# Side-chain requirements of a minibinder against Lactococcus Pai 1

An exposed β-strand edge poses a twofold chemical problem: a partner must satisfy its backbone hydrogen bonds while fitting the nonpolar and charged side chains around it. Such a site was examined on protease synthase and sporulation negative regulatory protein Pai 1 from Lactococcus, using a 94-residue minibinder. Nothing was measured in the laboratory; the structures were predicted, and each effect was judged from the computed interface.

Target sequence: MTALQGLSIETFTETFGEQNPKADLNLYLKTAFSIHKLRQELDNPNNKFYFVFYEEFLVGYTKLKETKIHRNLVHYNTLEVERIYVKKEFQGCGIGKYLLEYACNKGRQLHKDYVYLSVWEKNEKALGFYKSQKFIESGKRVFNLGTLPQNDLIMMKKIGK

Starting binder: RLEIQGEYTLPDGERIFPLPPDRRRDGSPPPPPGVIVIDPRGRIRDAPITADDFRELRRLLRVLTEAQRRGLPRSPRARRARRRLRRVLRRIFA

In silico complex, binder last:
């Protein structure tokens, strides 16, 4: 449990730590990656954690969440890529693509209609990457980093017929 | 080359989830690797493990996951891997 917490905190801080106030970052980390929250996530069978290795080295991970969205009076079964992380020294080596392809294949195996994710609107590198992987901007939501509201873009890829 | 590891579910419904070590370069020592076991009733056990135990658990789960993908969950190789997995877990949580 502590190892999963440490990994989650370190990867989130590496991605968002320099661009956000430390107080808001610390507040978010305390609640989102608490041992209690992680136990709840593991107990819920809709949440799955996947680690990617290059040989014996951990180079990234993803958290996938089975969920549903409701749009235009229709329920869609979706697989959310709630977390996706590639270690900085391994970025640009196709690992992010590998993880997204894994998520899409997993979604097809689970008979999902879409894979979706949210990404901070100012994260231009990630937005460019997801567009290159055929994700389409499909909405917005507010993400609270502690007390600081941030606008996330909802990116979706259709994987069902 | 690239390999993905998730959790493994034993035939009795027990879920095994090895947690890799993660090295951060901020000068702090990395946390040790771990293992989480969730029984069919949802009871969670977790423990730190050695690097050797993590490598062994990962090897065993690789064998078992491939057997499941091939539709051979009862092969002699899969049975041996499950027996070894249970021995390793029994030692960790003794």
């Amino acid at each position: 449990m502590t190892a999963l917490q440490g990994l989650s905190i370190e990867t989130f801080t590496e991605t968002f730590g320099e661009q956000n106030p430390k107080a808001d970052l610390n507040l978010y980390l305390k609640t989102a990656f608490s041992i209690h929250k992680l136990r709840q996530e593991l107990d819920n069978p809709n949440n799955k954690f996947y680690f990617v290795f290059y040989e014996e080295f951990l180079v990234g991970y993803t958290k996938l969440k089975e969920t549903k969205i409701h749009r235009n009076l229709v329920h869609y079964n979706t697989l959310e890529v709630e977390r996706i992380y590639v270690k900085k020294e391994f970025q640009g080596c196709g690992i992010g693509k590998y993880l997204l392809e894994y998520a899409c294949n997993k979604g097809r195996q689970l008979h999902k209609d879409y894979v979706y994710l949210s990404v901070w609107e100012k994260n231009e590198k990630a937005l460019g990457f997801y567009k290159s992987q055929k994700f389409i901007e499909s909405g917005k939501r507010v993400f609270n980093l502690g007390t600081l509201p941030q606008n996330d873009l909802i990116m979706m890829k259709k994987i069902g017929k | 080359r690239l390999e993905i590891q998730g959790e493994y579910t034993l035939p009795d419904g027990e879920r095994i989830f090895p947690l890799p070590p993660d090295r951060r370069r901020d000068g702090s020592p990395p946390p040790p690797p771990g293992v989480i076991v969730i029984d069919p009733r949802g009871r969670i056990r977790d423990a730190p493990i050695t690097a050797d135990d993590f490598r062994e658990l990962r090897r065993l789960l690789r064998v078992l996951t491939e057997a499941q993908r091939r539709g051979l969950p009862r092969s002699p190789r899969a049975r041996r891997a499950r027996r070894r997995l249970r021995r390793v877990l029994r030692r960790i949580f003794a």

Initially, binder E3 and Q5 paired with the backbone of target F53 and F51, while binder F17, L19 and P20 covered neighbouring hydrophobic surface. At each step, a script made substitutions in the working design, the best obtained so far, and the variant was compared with it.

## The paired strand and the flanking helices

Step 1 introduced E3R+D46L, and here predicted binding fell sharply. Binder E3 had paired with target F53, and binder D46 had formed a salt bridge with target R39, but the variant could not be placed reliably. Leucine cannot keep that bridge, although the charge reversal at binder position 3 may have mattered as much.

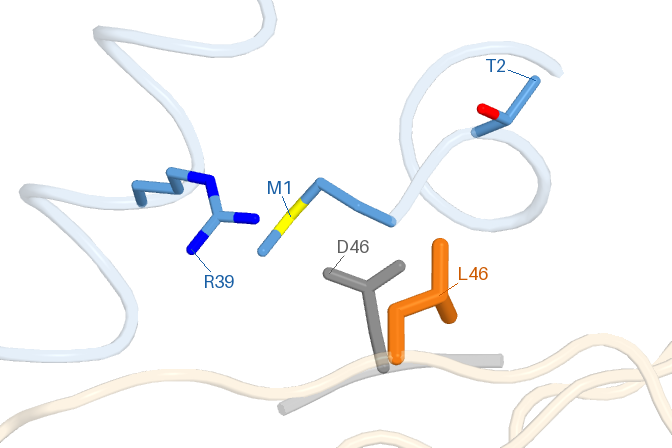
Binder D46L, overlaid on the earlier pose, with the old side chain in gray, the new one in orange, and target M1, T2 and R39 in blue. Throughout, dashed lines are the polar contacts of just the one model drawn; the text counts only contacts that most of the models share.

Step 2 brought L19V+I44V, which I would call a predicted gain for binding. Binder V19 kept leucine's contacts with target A3 and L4 but no longer reached F51, while binder V44 still lay against target R39. Binder D46 also gained a hydrogen bond to the backbone of target M1. Compact, strand-favouring valines may have seated the sheet better, though neither was tested alone. Both were carried forward.

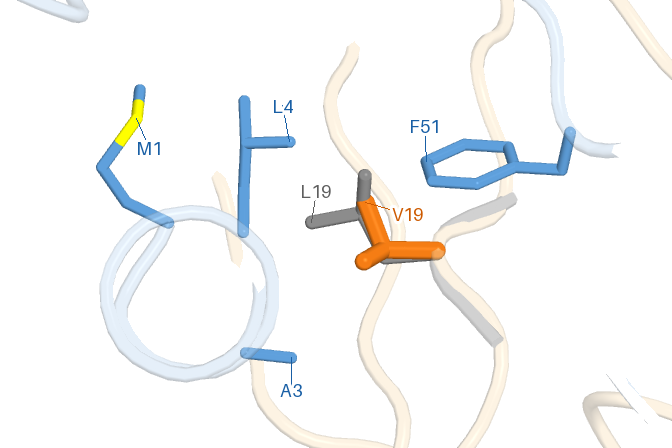
Binder L19V beside target M1, A3, L4 and F51.

Step 3 made G42M, owing to which the modelled complex weakened greatly. Binder G42 had only grazed target D43, and with methionine no dependable arrangement emerged. The position may lack room for a side chain, or require a backbone conformation that glycine adopts most easily.

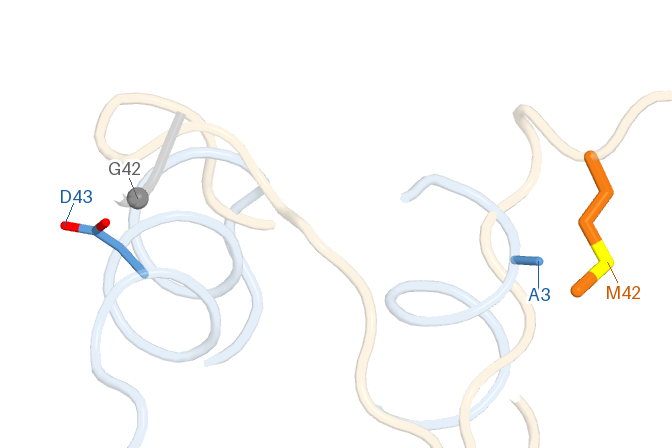
Binder G42M, overlaid on the earlier pose, near target A3 and D43.

## The aromatic surface and the adjoining loop

In step 4, the G6M+R23G variant was predicted to perform far worse against the target than the working design. Binder G6 had lightly brushed target F49 and Y50, and the backbone of binder R23 had hydrogen-bonded to target K87. The variant's placement was uncertain. Removing glycine from one loop and adding it to another could have disturbed either.

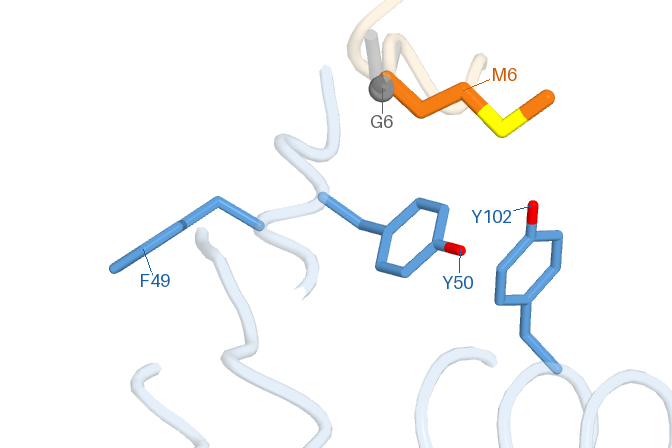
Binder G6M with target F49, Y50 and Y102.

Step 5 tested F17W, and here computed binding dropped steeply. Binder F17 had rested among target L42, F49 and F51, whereas the tryptophan variant found no convincing position. Since both residues are aromatic and hydrophobic, the bulk of the indole was the likelier cause.

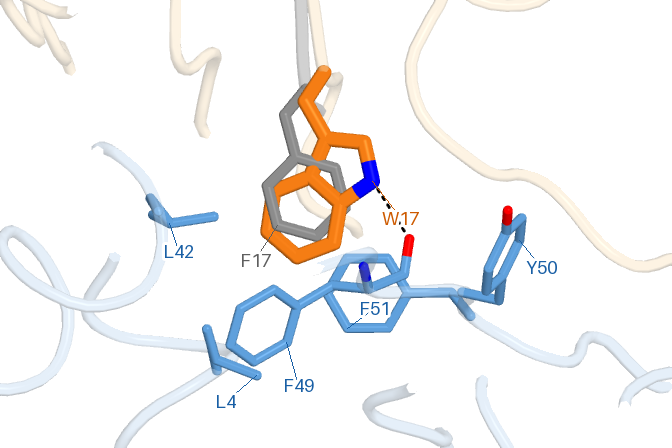
Binder F17W among target L4, L42, F49, Y50 and F51.

Step 6 was E7W, which I would call a heavy loss for predicted binding. Binder E7 had lain against target K48, and the variant gave no trustworthy contacts to compare. An acidic loop residue plausibly suited the neighbouring lysine better than a large, uncharged ring did.

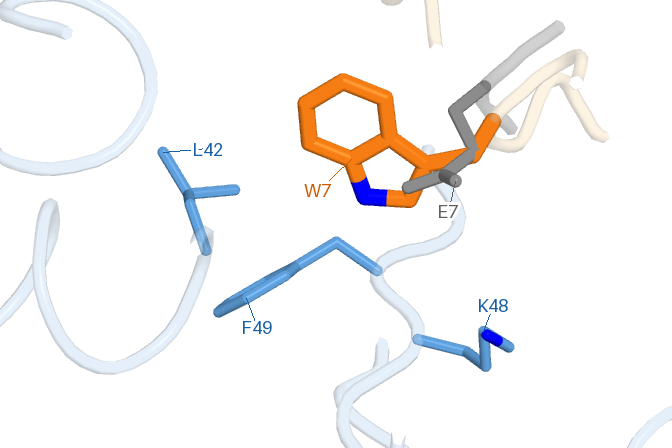
Binder E7W near target L42, K48 and F49.

Step 7 combined E7Y+V44F, and owing to this pair the predicted complex weakened. Binder Y7 still met target K48, and binder F44 extended from target R39 to M1, L42 and D43. Binder R15 gained a salt bridge with target D43, and binder R23 reached target F57. These added contacts did not explain the decline, which might instead reflect the lost charge or crowding by phenylalanine.

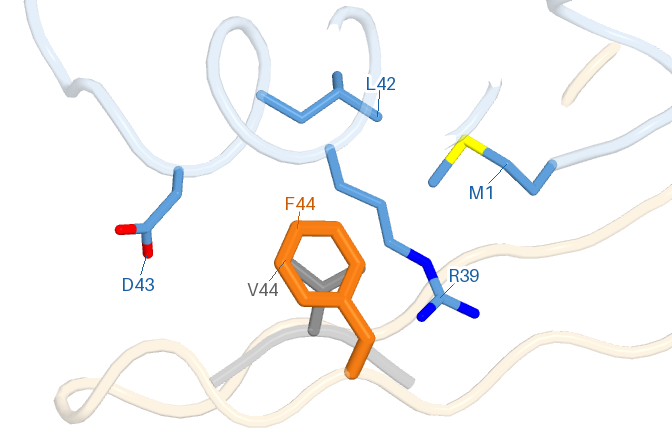
Binder V44F with target M1, R39, L42 and D43.

## The amino-terminal strand and the outer contacts

In step 8, the R1F+E3M variant fared much worse in prediction than the working design. Binder R1 had skirted target F53, Y54 and E55, and binder E3 had bonded to the F53 backbone. No reliable binding mode remained. Methionine can make the same backbone bond, so the old contacts offered little explanation. Both variants that replaced E3 did poorly, but each carried another substitution.

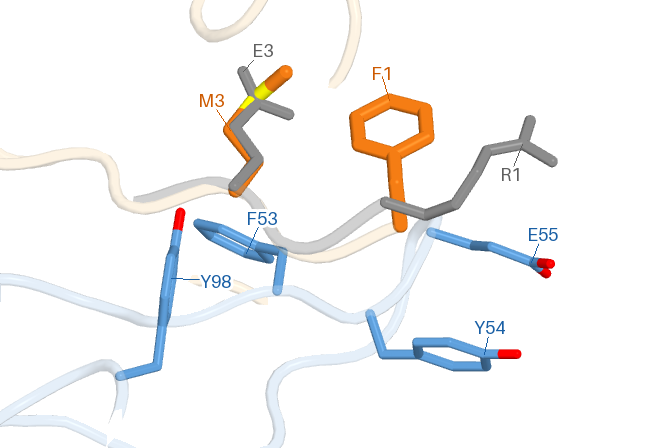
Binder R1F+E3M beside target F53, Y54, E55 and Y98.

Step 9 introduced I4T+V19F, and here expected binding was greatly reduced. Binder I4 had nestled among target Y50, V52, Y98 and Y102; threonine lost V52 and hydrogen-bonded to Y98. Binder F19 exchanged target A3 for L42 and F51 while keeping L4. The hydrogen bonds from binder L2 to target Y98 and from binder D46 to target M1 disappeared. A hydroxyl in a hydrophobic site, a ring displacing the sheet, or both could have been responsible.

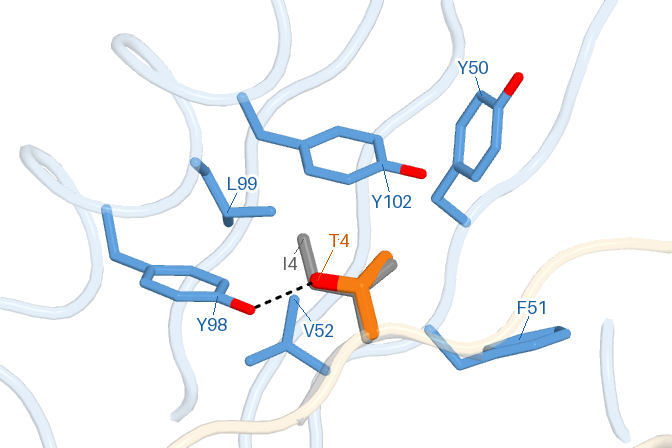
Binder I4T among target Y50, V52, Y98 and Y102.

Step 10 made G42K, which I would judge a major setback for modelled binding. Lysine might have complemented target D43, which the glycine had just reached, yet the binder could no longer be positioned with confidence. Together with G42M, this suggested a limit of space or backbone geometry that a favourable charge could not overcome.

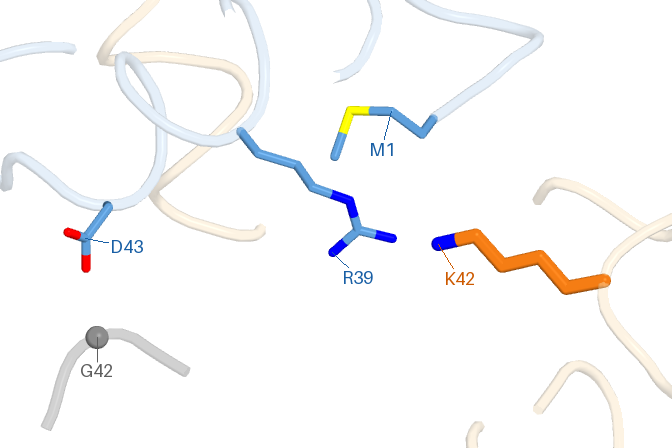
Binder G42K, overlaid on the earlier pose, near target M1, R39 and D43.

## The strand edge and the polar rim

Step 11 tested Q5M, with which the predicted complex stayed about as strong as before. Like glutamine, binder M5 paired with the backbone of target F51 and leaned on target F53. The side-chain amide therefore seemed dispensable, but methionine offered no advantage and Q5 was retained.

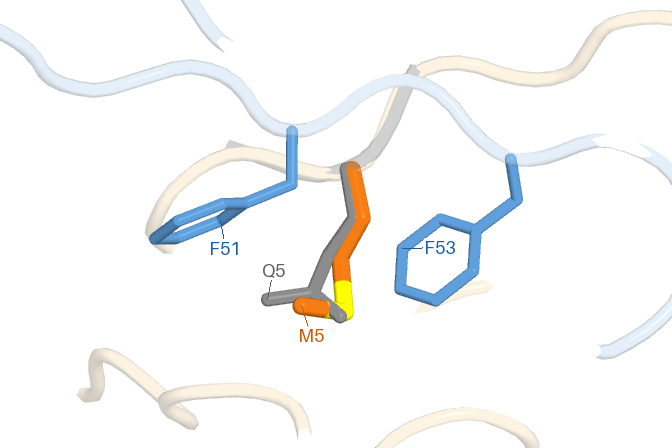
Binder Q5M against target F51 and F53.

In step 12, the D22R+V88I variant was computed to bind less well than the working design. Binder D22 had formed a salt bridge with target K87 while sitting near the like charge of target E10. Arginine bridged to target E10 and E14 instead, and the backbone bond from binder L2 to target Y98 was lost. The K87 pairing may have been worth more than its replacements, although V88I, without lasting target contact, could have acted through the fold.

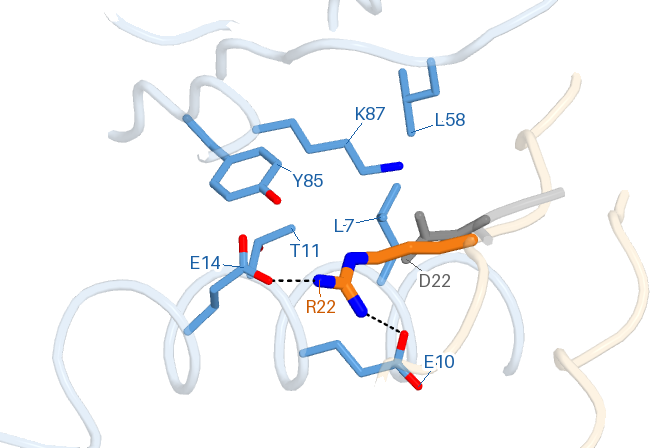
Binder D22R with target L7, E10, E14 and K87.

Step 13 introduced Q5Y, which here lowered predicted binding. Binder Y5 preserved the backbone pairing and touched target F51 as well as F53. Binder R24 gained a salt bridge with target E10, but binder L2 lost contact with target V52. Accommodating the tyrosine may have shifted the strand at the expense of packing further along it.

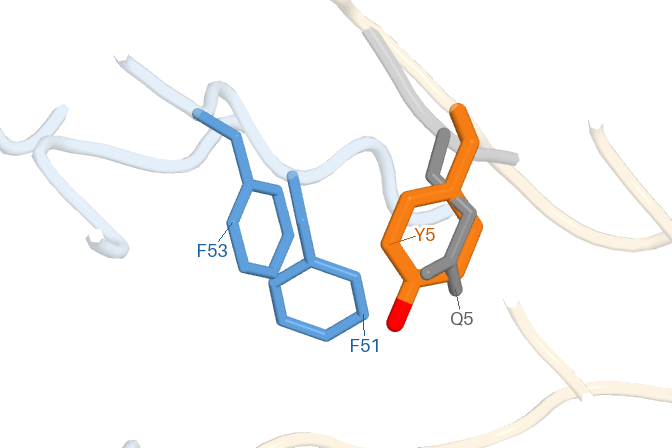
Binder Q5Y against target F51 and F53.

Step 14 was P21A, which I would call a win for predicted binding. Proline and alanine alike made only glancing contact with target L58, so the contacts did not account for the gain. Releasing proline's backbone constraint may have let the binder loop settle more comfortably. A21 joined the working design.

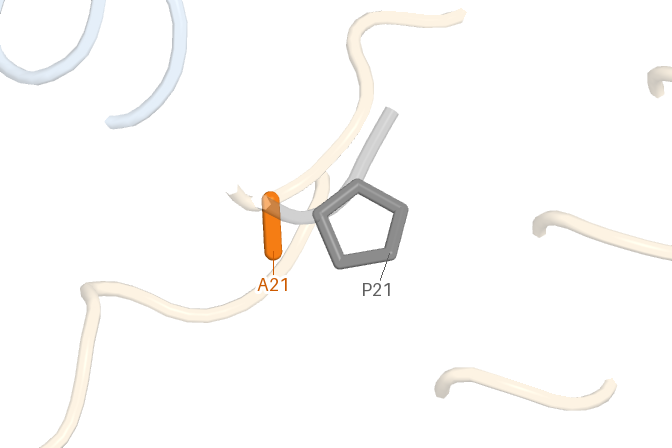
Binder P21A, with no target residue close enough to be drawn.

## The phenylalanine patch and its margin

Step 15 combined Q5P+F17E, owing to which the modelled complex weakened severely. The binder moved to a different pose, in which P5 had no consistent partner and E17 lay loosely near target K68, I69 and H70, away from L42, F49 and F51. Proline lacks the amide hydrogen used in strand pairing, and glutamate is costly to bury, so either could have dislodged the binder.

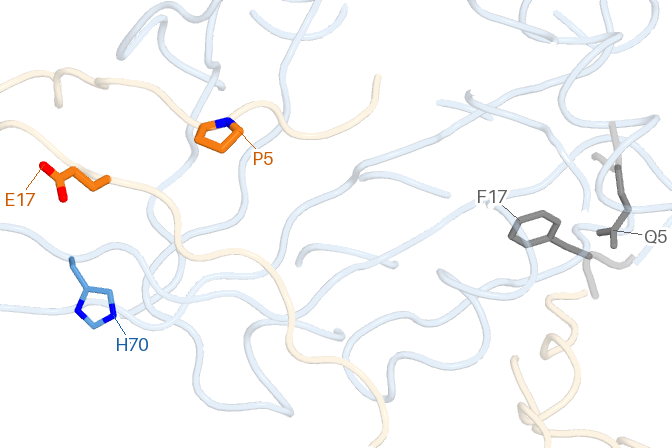
Binder Q5P+F17E with target H70, the earlier binder overlaid on the variant's pose.

In step 16, the F17L variant was predicted to outperform the working design against the target. Binder L17 kept target F49 and F51 but gave up L42, and binder R15 gained contact with target P45. Read alongside F17W, this suggested that a smaller hydrophobic residue fitted the patch more easily. L17 was carried forward.

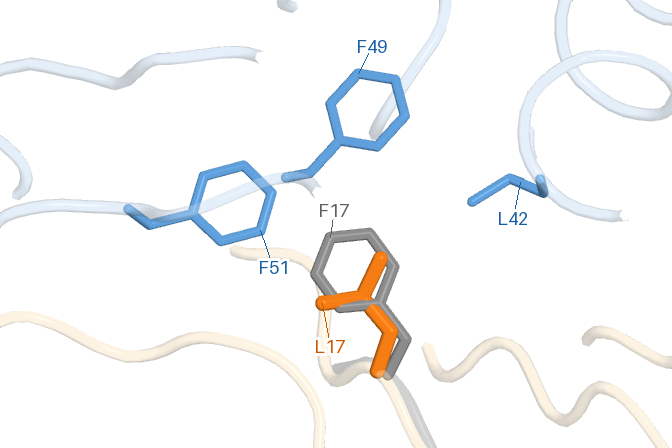
Binder F17L beside target L42, F49 and F51.

Step 17 introduced Q5F+D22N, and here predicted binding held roughly steady. Binder F5 kept the strand pairing and added side-chain contact with target F51. Binder N22 replaced the salt bridge to target K87 with hydrogen bonds to target E10 and K87, and also touched target L7. The binder backbone gained a bond from R23 to target K87 but lost that from L2 to target Y98. Gains and losses may have cancelled, and neither substitution was kept.

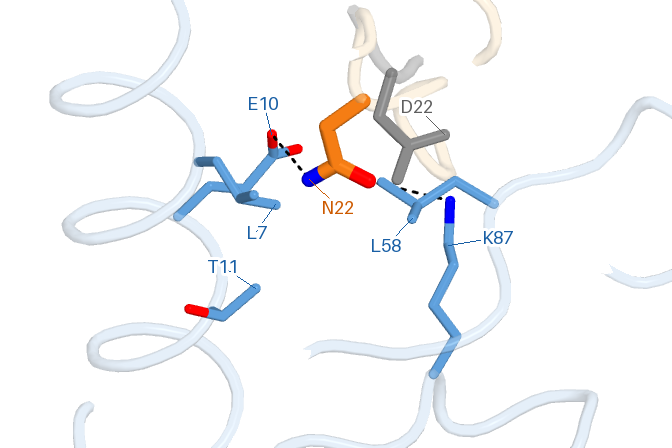
Binder D22N with target L7, E10, T11, L58 and K87.

## The interface as a whole

The best design was that of step 16, which carried F17L+L19V+P21A+I44V and was predicted to bind far better than the starting binder.

Final binder: RLEIQGEYTLPDGERILPVPADRRRDGSPPPPPGVIVIDPRGRVRDAPITADDFRELRRLLRVLTEAQRRGLPRSPRARRARRRLRRVLRRIFA

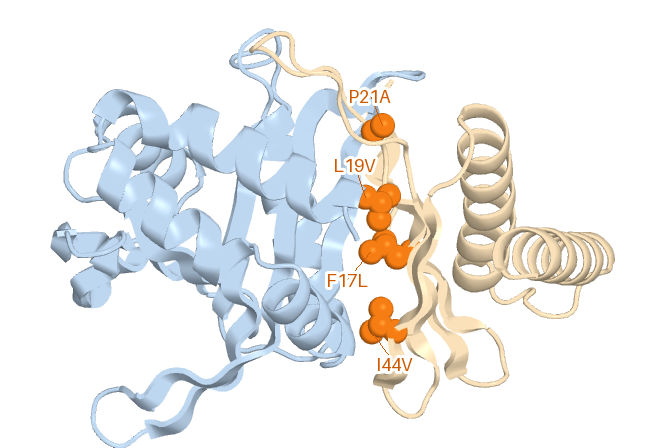
The whole final complex, with the target in pale blue, the binder in pale orange, and the side chains that differ from the start as orange spheres.

The predictions favoured a binder strand whose positions 3 and 5 paired with the backbone of target F53 and F51. Aliphatic side chains accompanied this pairing, with binder L2 against target V52, Y54, I95 and Y98, and binder I4 against target Y50, Y98 and Y102. Binder position 5 accepted glutamine or methionine, whereas tyrosine was unfavourable and phenylalanine was neutral in its only test, alongside D22N.

Beyond the strand, the predictions favoured modest hydrophobic residues: binder L17 on target F49 and F51, binder V19 on target A3, L4 and F51, and binder V44 along target R39. In the binder loop, P20 covered target F51, F53 and L58, alanine was preferred to proline at 21, and D22 paired with target K87. Glycine at binder position 42 and glutamate at 7 were best left in place.

The clearest things to avoid in the binder were tryptophan at 7 or 17 and long side chains at 42. Threonine at 4, proline at 5, glutamate at 17, arginine at 22 and phenylalanine at 19 or 44 were also suspect, though tested only in pairs. Every retained substitution made a side chain smaller, and the predictions appeared to favour a comfortable fit around an intact strand pairing over added bulk.